An antibody Fv against ARP2/3 complex subunit 5

A leucine on a helix sits at the heart of this site on probable actin-related protein 2/3 complex subunit 5 from Caenorhabditis elegans. All structures and outcomes here are computed rather than measured, and real binding may differ.

Target sequence: MYNTDYKKYNVDIFHPAHFEDIQEESADCGPNVQEVRQFLESNRLEYALQSVLLNPPFGHSEQELKNRAVLLVAEVIHAFRQTDIEESVHKLSNENGDILMKYIYKAMQLCSDSATCLSLLLWHSQLVSKFGQGSIVRVLSNRQRL

Starting Fv: VH: QVQLQESGPGLVKPSETLSLTCTVSGFSVDDSLWHWVRQAPGKGLEWLGVIALFGITNYNTPFTSRLTISVDTSKNQFSLKLSSVTAADTAVYYCARQLNLPLGHWGQGTLVTVSS VL: EIVLTQSPDFQSVTPKEKVTITCRASQSDDYAFHWYQQKPDQSPKLLIKHADKLQSGIPSRFSGSGSGTDFTLTINSLEAEDAATYYCQQSNVSLSTFGQGTKLEIK

Here is the predicted structure of the unmutated complex.
């Protein structure tokens, strides 16, 4: 009957049909830009961060949509005061920590000035402090790309 | 238990390049932001610059033309080069690790004297 | 271009008294403030981060306060080991500036 929704995971060996977890639900979405903007405009930065990490466009065929999502995430995290970053990272789930780390690595590829890059790397250092170096390895080895 | 140790020549001739290395143990150099700070004898602390992953740097304005900070991930080190030194560059040089902005771990410092 | 001015430059204080050291920034931007202690021939040691948060391992007689351009380090009931030079620092991820230092002597 089914496959259960939560079948226990097996990672046993590679099942291409799980792909990927990236299913189509992320192919046409990306974050809800209007919702994120509303949270930013009302200075509700924690809500903006949670909202911007929803529906990451992994696997989407349109690179411009992916890039727009990356830039929106960067805008949200740049809105935080630098003294608030550690506390905000502590509120992230493991899943959202990994999602944010993927966005940071892509944002570094798009970044052109050192102050913005250093700000991204402050977030990077706080994510490593909370989630460990495993989050870096997962990001660098993961095939779901932005 | 992060430890930082500065190393390099303690005497440098005027007009030459001062070169120092900070060796990091107990933490990966890729996972934080790293600073150089100096202190001339009897004077206060002077921030020189910062380096982070991918070699991203920023330098204190008076030093932008003479200062280079670099990182060597394979040795877990970061380094400072200051060109065209004069007696005004005589100082104790510290390397330091940034926490969430403040400098929480410091090396013990190394004195560099610029003299003929 | 950011200048931090500490006051006083030097102070001699009797043990167990309260001491206040101030730091004034020339600009009020999105910068954080920190306080450091440096004893003779030692490296600086972080005391207070983000204006008012005590660093782990630092005695509770140290505290910080302030916002905008005016920041204060307070030491309650001074001990002999507190004889040192104290520095404020203003920083963001790309820039940093230290104050000129305040030397405390304790009788």
């Amino acid at each position: 009957m089914y496959n259960t929704d939560y079948k226990k995971y097996n990672v046993d060996i590679f099942h291409p049909a799980h792909f990927e977890d990236i299913q189509e639900e992320s192919a046409d979405c990306g974050p809800n830009v209007q919702e994120v903007r509303q949270f930013l405009e009302s200075n509700r930065l924690e809500y903006a961060l949670q909202s911007v990490l929803l529906n990451p466009p992994f696997g989407h065929s349109e690179q411009e949509l992916k890039n727009r999502a990356v830039l929106l995430v960067a805008e949200v995290i740049h809105a935080f005061r630098q003294t608030d970053i550690e506390e905000s990272v502590h509120k992230l789930s493991n899943e959202n920590g990994d999602i944010l780390m993927k966005y940071i690595y892509k944002a570094m590829q798009l970044c052109s000035d050192s102050a913005t890059c250093l700000s991204l790397l402050l977030w990077h250092s706080q994510l490593v402090s909370k989630f460990g170096q495993g989050s870096i390895v997962r990001v660098l080895s993961n095939r779901q790309r932005l | 238990q992060v430890q930082l140790q500065e190393s390099g020549p303690g005497l440098v001739k005027p007009s030459e390049t001062l070169s120092l290395t900070c060796t990091v143990s107990g933490f990966s150099v890729d996972d934080s932001l790293w600073h150089w700070v100096r202190q001339a004898p009897g004077k206060g602390l002077e921030w020189l610059g910062v380096i982070a992953l991918f070699g991203i740097t920023n330098y204190n304005t008076p030093f932008t033309s003479r200062l280079t900070i670099s990182v060597d991930t394979s040795k877990n080190q970061f380094s400072l080069k200051l060109s065209s030194v004069t007696a005004a560059d005589t100082a104790v040089y510290y390397c330091a690790r940034q926490l969430n902005l403040p400098l929480g771990h410091w090396g013990q410092g190394t004195l560099v004297t610029v003299s003929s | 271009e950011i200048v931090l001015t500490q006051s006083p430059d030097f102070q001699s204080v009797t043990p167990k008294e309260k001491v206040t050291i101030t730091c004034r920034a020339s600009q009020s931007d999105d910068y954080a403030f920190h306080w450091y202690q440096q004893k003779p021939d030692q490296s600086p040691k972080l005391l207070i981060k983000h204006a008012d948060k005590l660093q782990s391992g630092i005695p509770s007689r140290f505290s910080g306060s302030g916002s905008g351009t005016d920041f204060t380090l307070t030491i309650n009931s001074l001990e002999a080991e507190d004889a040192a030079t104290y520095y404020c620092q203003q920083s963001n991820v790309s820039l940093s500036t230290f104050g000129q230092g305040t030397k405390l002597e304790i009788k």

Numbering is sequential along each chain. The leucine is target Leu121, initially covered by heavy-chain Ala52, Leu53 and Ile56. Nearby, light-chain Val93 lies among target Gln82, Leu118, Ser119 and Leu122. Each variant is compared with its parent, the best design so far.

1. Heavy-chain Ile56 to Trp gives a predicted binding strength far below the parent's. This CDR-H2 isoleucine fits against target Ser114, Cys117, Leu118 and Leu121, whereas the variant cannot be placed reliably. The indole is probably too bulky for that space, and Ile56 stays.

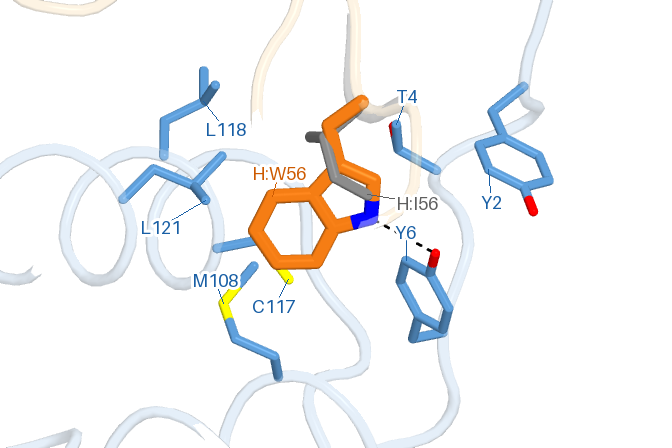
Heavy-chain Ile56 to Trp, with the old side chain gray, the new one orange, and target residues including Cys117, Leu118 and Leu121 blue. Only one of the repeated predictions is pictured each time, with dashes for its possible hydrogen bonds; only those that persist from model to model count as bonds in the text.

2. For heavy-chain Asp30 to Ser and Leu53 to Ile, with light-chain Ser94 to Leu, the interface is predicted to bind far worse. The original residues respectively graze target His124, rest on Leu121 and meet Ala115. No dependable docking remains to show which change is responsible, and all are dropped.

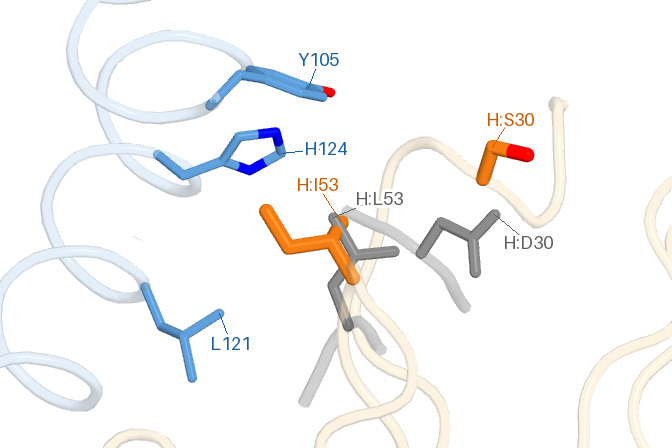
Heavy-chain Leu53 to Ile and Asp30 to Ser, near target Tyr105, Leu121 and His124.

3. With heavy-chain Asn58 to Gln in CDR-H2, the binder is expected to roughly match the parent. Either amide only brushes target Ser114 and Leu118. The backbone of heavy-chain Thr57 gains a hydrogen bond to target Ser114 without evident benefit, so the parent stands.

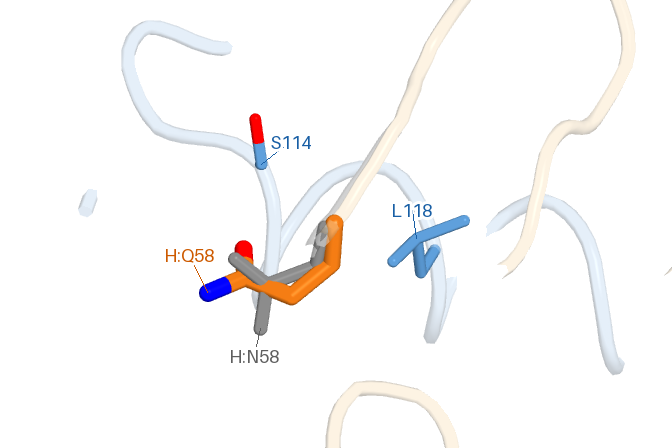
Heavy-chain Asn58 to Gln, beside target Ser114 and Leu118.

4. Heavy-chain Leu53 to Phe sharply lowers computed binding strength. Leucine nests against target Leu121, but phenylalanine leaves the binding mode uncertain. A larger, rigid ring may not fit where the aliphatic chain does, and Leu53 is retained.

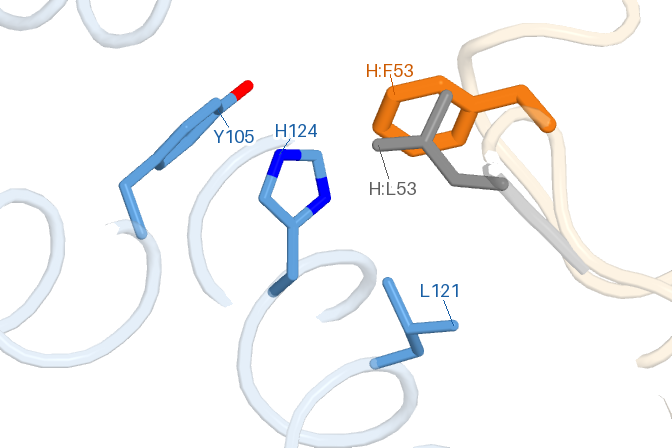
Heavy-chain Leu53 to Phe, with target Tyr105, Leu121 and His124.

5. For light-chain His50 to Tyr in CDR-L2, the modelled interface binds slightly better. Both rings lean on target Thr83, which heavy-chain Leu101 now also reaches. Snugger packing around the threonine may explain the small gain, and this variant becomes the parent.

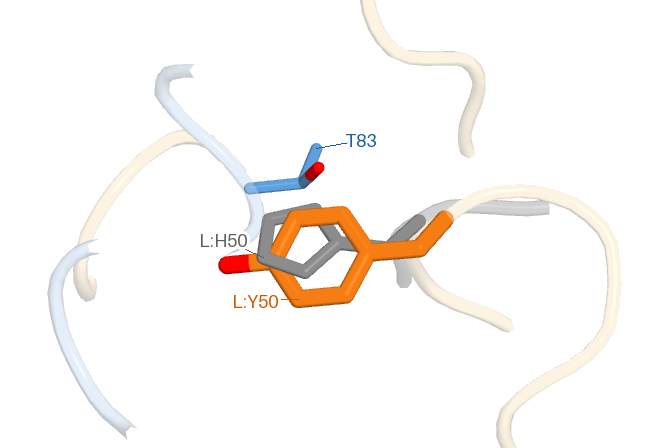
Light-chain His50 to Tyr, beside target Thr83.

6. With heavy-chain Asp31 to Tyr and Thr57 to Ser, plus light-chain Tyr50 back to His, the binder is predicted to outperform the parent. In CDR-H1, Tyr31 gives up the aspartate's hydrogen bond to target Gln133, still contacts Val128 and Gln133, and extends to Ile136. Heavy-chain residue 57 remains peripheral, and light-chain His50 holds target Thr83 while heavy-chain Leu101 lets it go. Heavy-chain Leu33 and Asn100 pick up target Leu121 and Glu86, respectively. The new ring's reach is a plausible cause, though this variant cannot separate the changes. All three are carried forward.

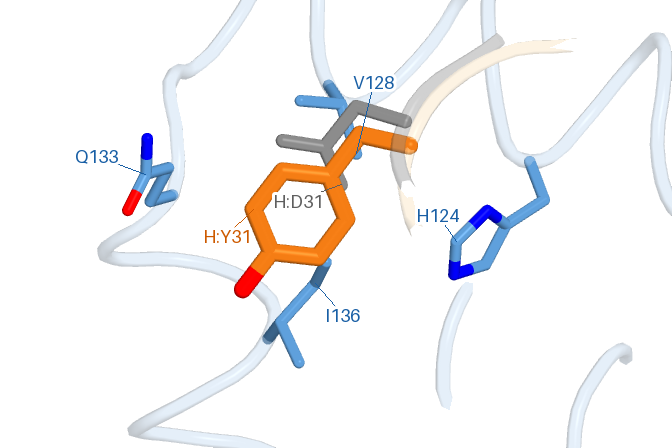
Heavy-chain Asp31 to Tyr, among target His124, Val128, Gln133 and Ile136.

7. Heavy-chain Leu33 to Phe leaves predicted binding strength about level. The CDR-H1 leucine meets target Leu121, and the ring adds Leu118 and Leu122. CDR-H2 gains hydrogen bonds to target Ser114, but heavy-chain Tyr31, Ala52 and Asn100 lose target Ile136, Leu121 and Glu86, respectively. Gains and losses seem to cancel, and Leu33 stays.

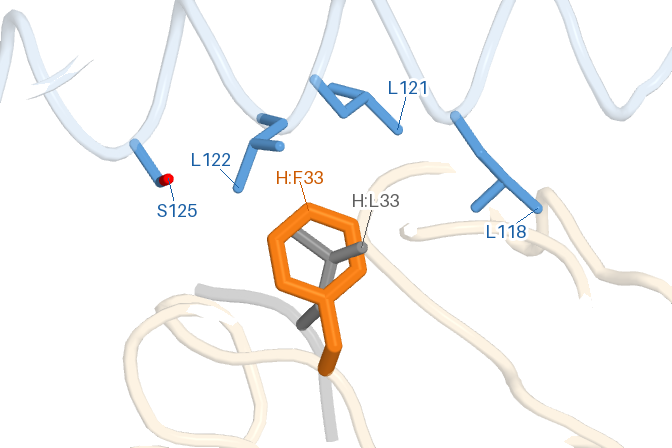
Heavy-chain Leu33 to Phe, facing target Leu118, Leu121, Leu122 and Ser125.

8. For light-chain Ser94 to Ala in CDR-L3, the interface is expected to bind much as before. Serine skims target Ala115 and Leu118, and alanine only Leu118, so the hydroxyl appears dispensable. A backbone hydrogen bond also forms from heavy-chain Leu99 to target Gln126. The parent is kept.

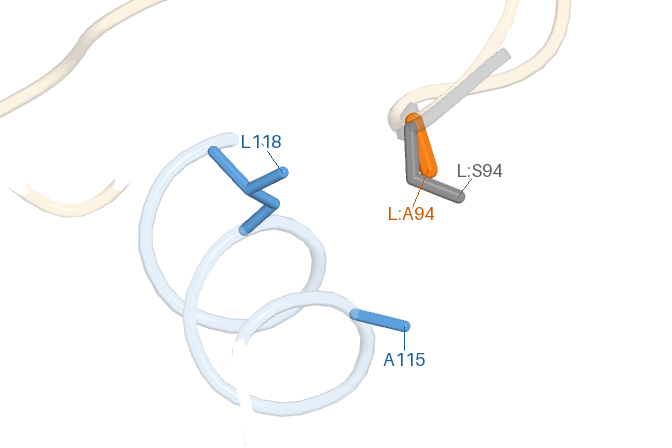
Light-chain Ser94 to Ala, near target Ala115 and Leu118.

9. With heavy-chain Tyr31 to Asn, Asn100 to Leu and Leu101 to Gln, the binder falls far short of the parent in the prediction. Tyr31 originally covers the patch around target Val128. In CDR-H3, Asn100 meets target Glu86 and Gln126, and Leu101 meets target Gln82 and Leu122. The variant finds no convincing placement, perhaps because polar and nonpolar character switch at several contacts at once. It is discarded.

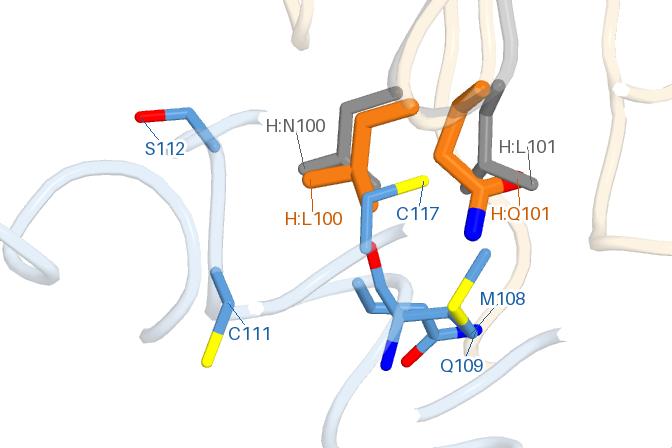
Heavy-chain Asn100 to Leu and Leu101 to Gln, with the parent superposed on the variant, near target Met108, Gln109, Cys111, Ser112 and Cys117.

10. Heavy-chain Val29 to Ile, with light-chain Asp52 to Ser and Ser94 to Ala, gives a computed binding strength close to the parent's. The first two positions make no lasting target contact before or after, while the alanine settles onto target Ala115. Heavy-chain Tyr31 gains target His124, and heavy-chain Asn100 loses target Glu86. None of the changes is kept.

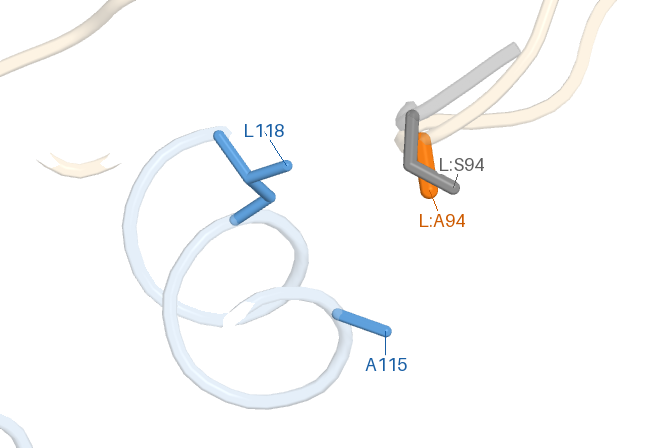
Light-chain Ser94 to Ala, alongside target Ala115 and Leu118.

11. For heavy-chain Val29 to Ile and Leu33 to Phe, with light-chain Ser94 to Ala, the modelled interface binds about the same. The isoleucine stays off the target, the ring again spans target Leu118, Leu121 and Leu122, and the alanine meets target Ala115. Heavy-chain Phe54 adds target Asn3, Tyr6 and Leu121, but heavy-chain Ala52 and Asn100 lose their packing. This looks like another even trade, and the parent stands.

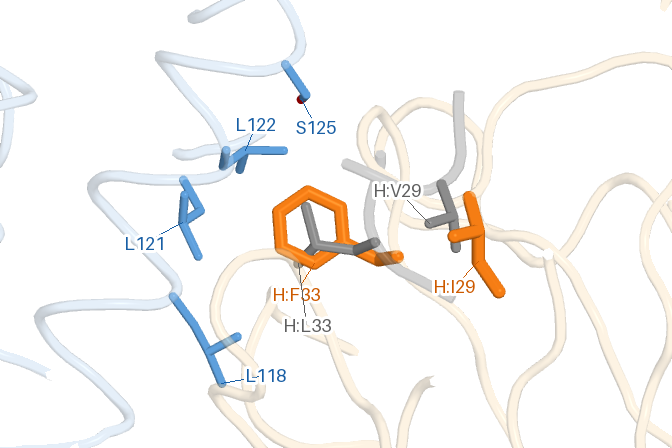
Heavy-chain Leu33 to Phe and Val29 to Ile, with target Leu118, Leu121 and Leu122.

12. With heavy-chain Leu101 to Ala, the binder is predicted to roughly equal the parent. Alanine keeps target Gln82 but loses Leu122. Hydrogen bonding to Gln82 shifts from light-chain Val93 to heavy-chain Asn100, which leaves target Glu86 and Gln126. That rearrangement may offset the lost packing, and Leu101 is retained.

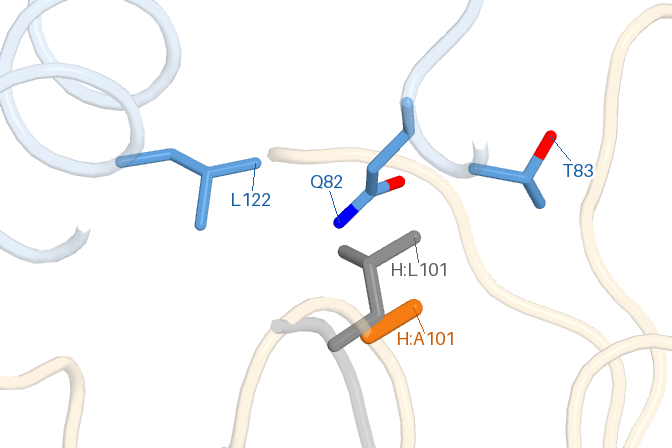
Heavy-chain Leu101 to Ala, near target Gln82, Thr83 and Leu122.

13. Light-chain Val93 to Leu makes expected binding strength far lower. Valine tucks among target Gln82, Leu118, Ser119 and Leu122, with its backbone hydrogen-bonded to Gln82. With leucine, no trustworthy complex emerges, suggesting that the pocket cannot take a longer side chain. Val93 stays.

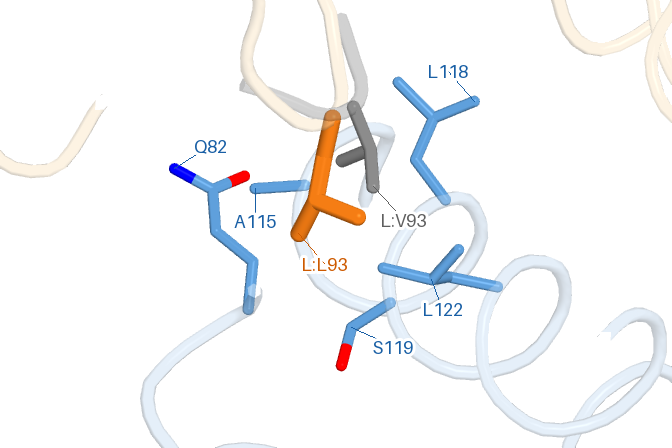
Light-chain Val93 to Leu, among target Gln82, Leu118, Ser119 and Leu122.

14. For heavy-chain Asn100 to Ser, the interface is predicted to bind better. Serine keeps target Glu86 and releases Gln126, while light-chain Lys49, a framework residue, forms a salt bridge with target Glu86. Heavy-chain Leu101 gains target Thr83, and light-chain Ser94 gains target Ala115. The smaller side chain may let the charged pair approach, and this variant becomes the parent.

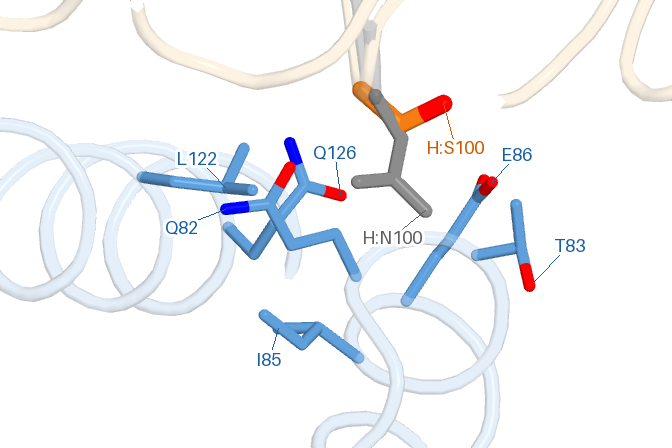
Heavy-chain Asn100 to Ser, with target Gln82, Thr83, Glu86 and Gln126.

15. With heavy-chain Leu53 to Val, the binder is expected to underperform the parent. Valine still touches target Leu121, but the salt bridge disappears and light-chain His50 leaves target Thr83. Light-chain Asp30 instead meets target Arg81 and Gln82. The shorter side chain may tilt the Fv, and the change is dropped.

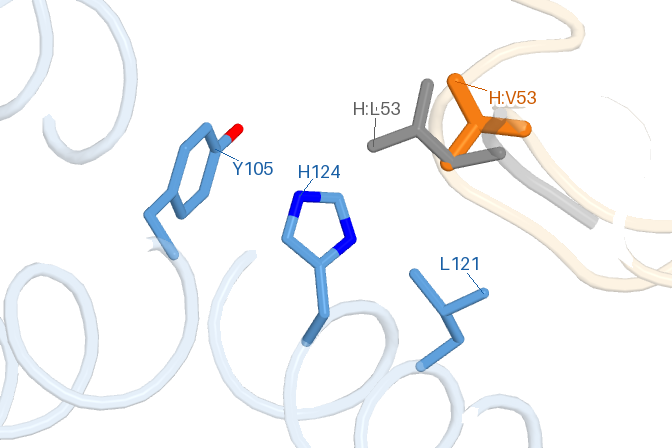
Heavy-chain Leu53 to Val, beside target Tyr105, Leu121 and His124.

16. Heavy-chain Tyr31 back to Asp lowers predicted binding strength. Aspartate holds target Val128 but loses Gln133 and Ile136, and heavy-chain Leu33 slips off target Leu121. This reversal isolates the tyrosine and supports its part in variant 6, probably because a ring covers this partly hydrophobic patch better than a short carboxylate. Tyr31 stays.

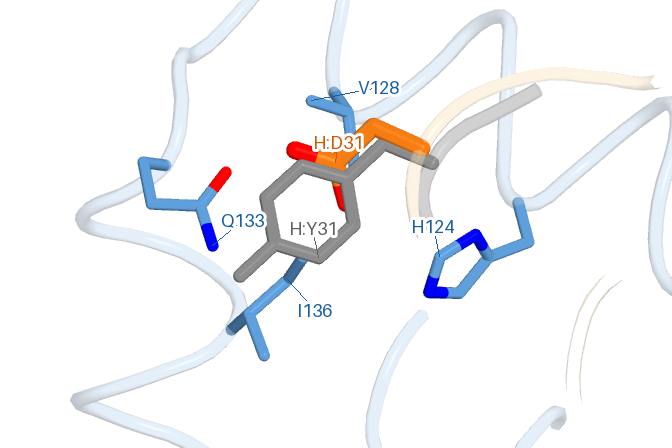
Heavy-chain Tyr31 to Asp, near target His124, Val128, Gln133 and Ile136.

The best design is variant 14, which carries heavy-chain Asp31 to Tyr, Thr57 to Ser and Asn100 to Ser with the original light chain. Its interface is confidently modelled, and it is predicted to bind far better than the start.

Final Fv: VH: QVQLQESGPGLVKPSETLSLTCTVSGFSVDYSLWHWVRQAPGKGLEWLGVIALFGISNYNTPFTSRLTISVDTSKNQFSLKLSSVTAADTAVYYCARQLSLPLGHWGQGTLVTVSS VL: EIVLTQSPDFQSVTPKEKVTITCRASQSDDYAFHWYQQKPDQSPKLLIKHADKLQSGIPSRFSGSGSGTDFTLTINSLEAEDAATYYCQQSNVSLSTFGQGTKLEIK

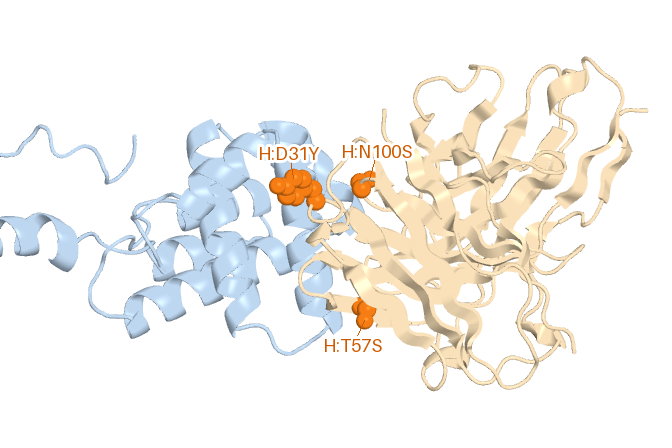
The final complex, with the target pale blue, the binder pale orange and side chains that differ from the start as orange spheres.

The predictions favor a closely fitted aliphatic core: heavy-chain Leu53 and Ile56 around target Leu121, and light-chain Val93 between target Gln82 and Leu118. Around that core, they prefer tyrosine at heavy-chain 31, reaching from target Val128 to Ile136, and a small serine at heavy-chain 100, with light-chain Lys49 paired to target Glu86. They disfavor enlarging any of the three core residues, shortening heavy-chain Leu53 or putting aspartate at heavy-chain 31. The changes tried at heavy-chain 33, 58 and 101, and alanine at light-chain 94, are tolerated but bring no predicted gain, even where they add contacts.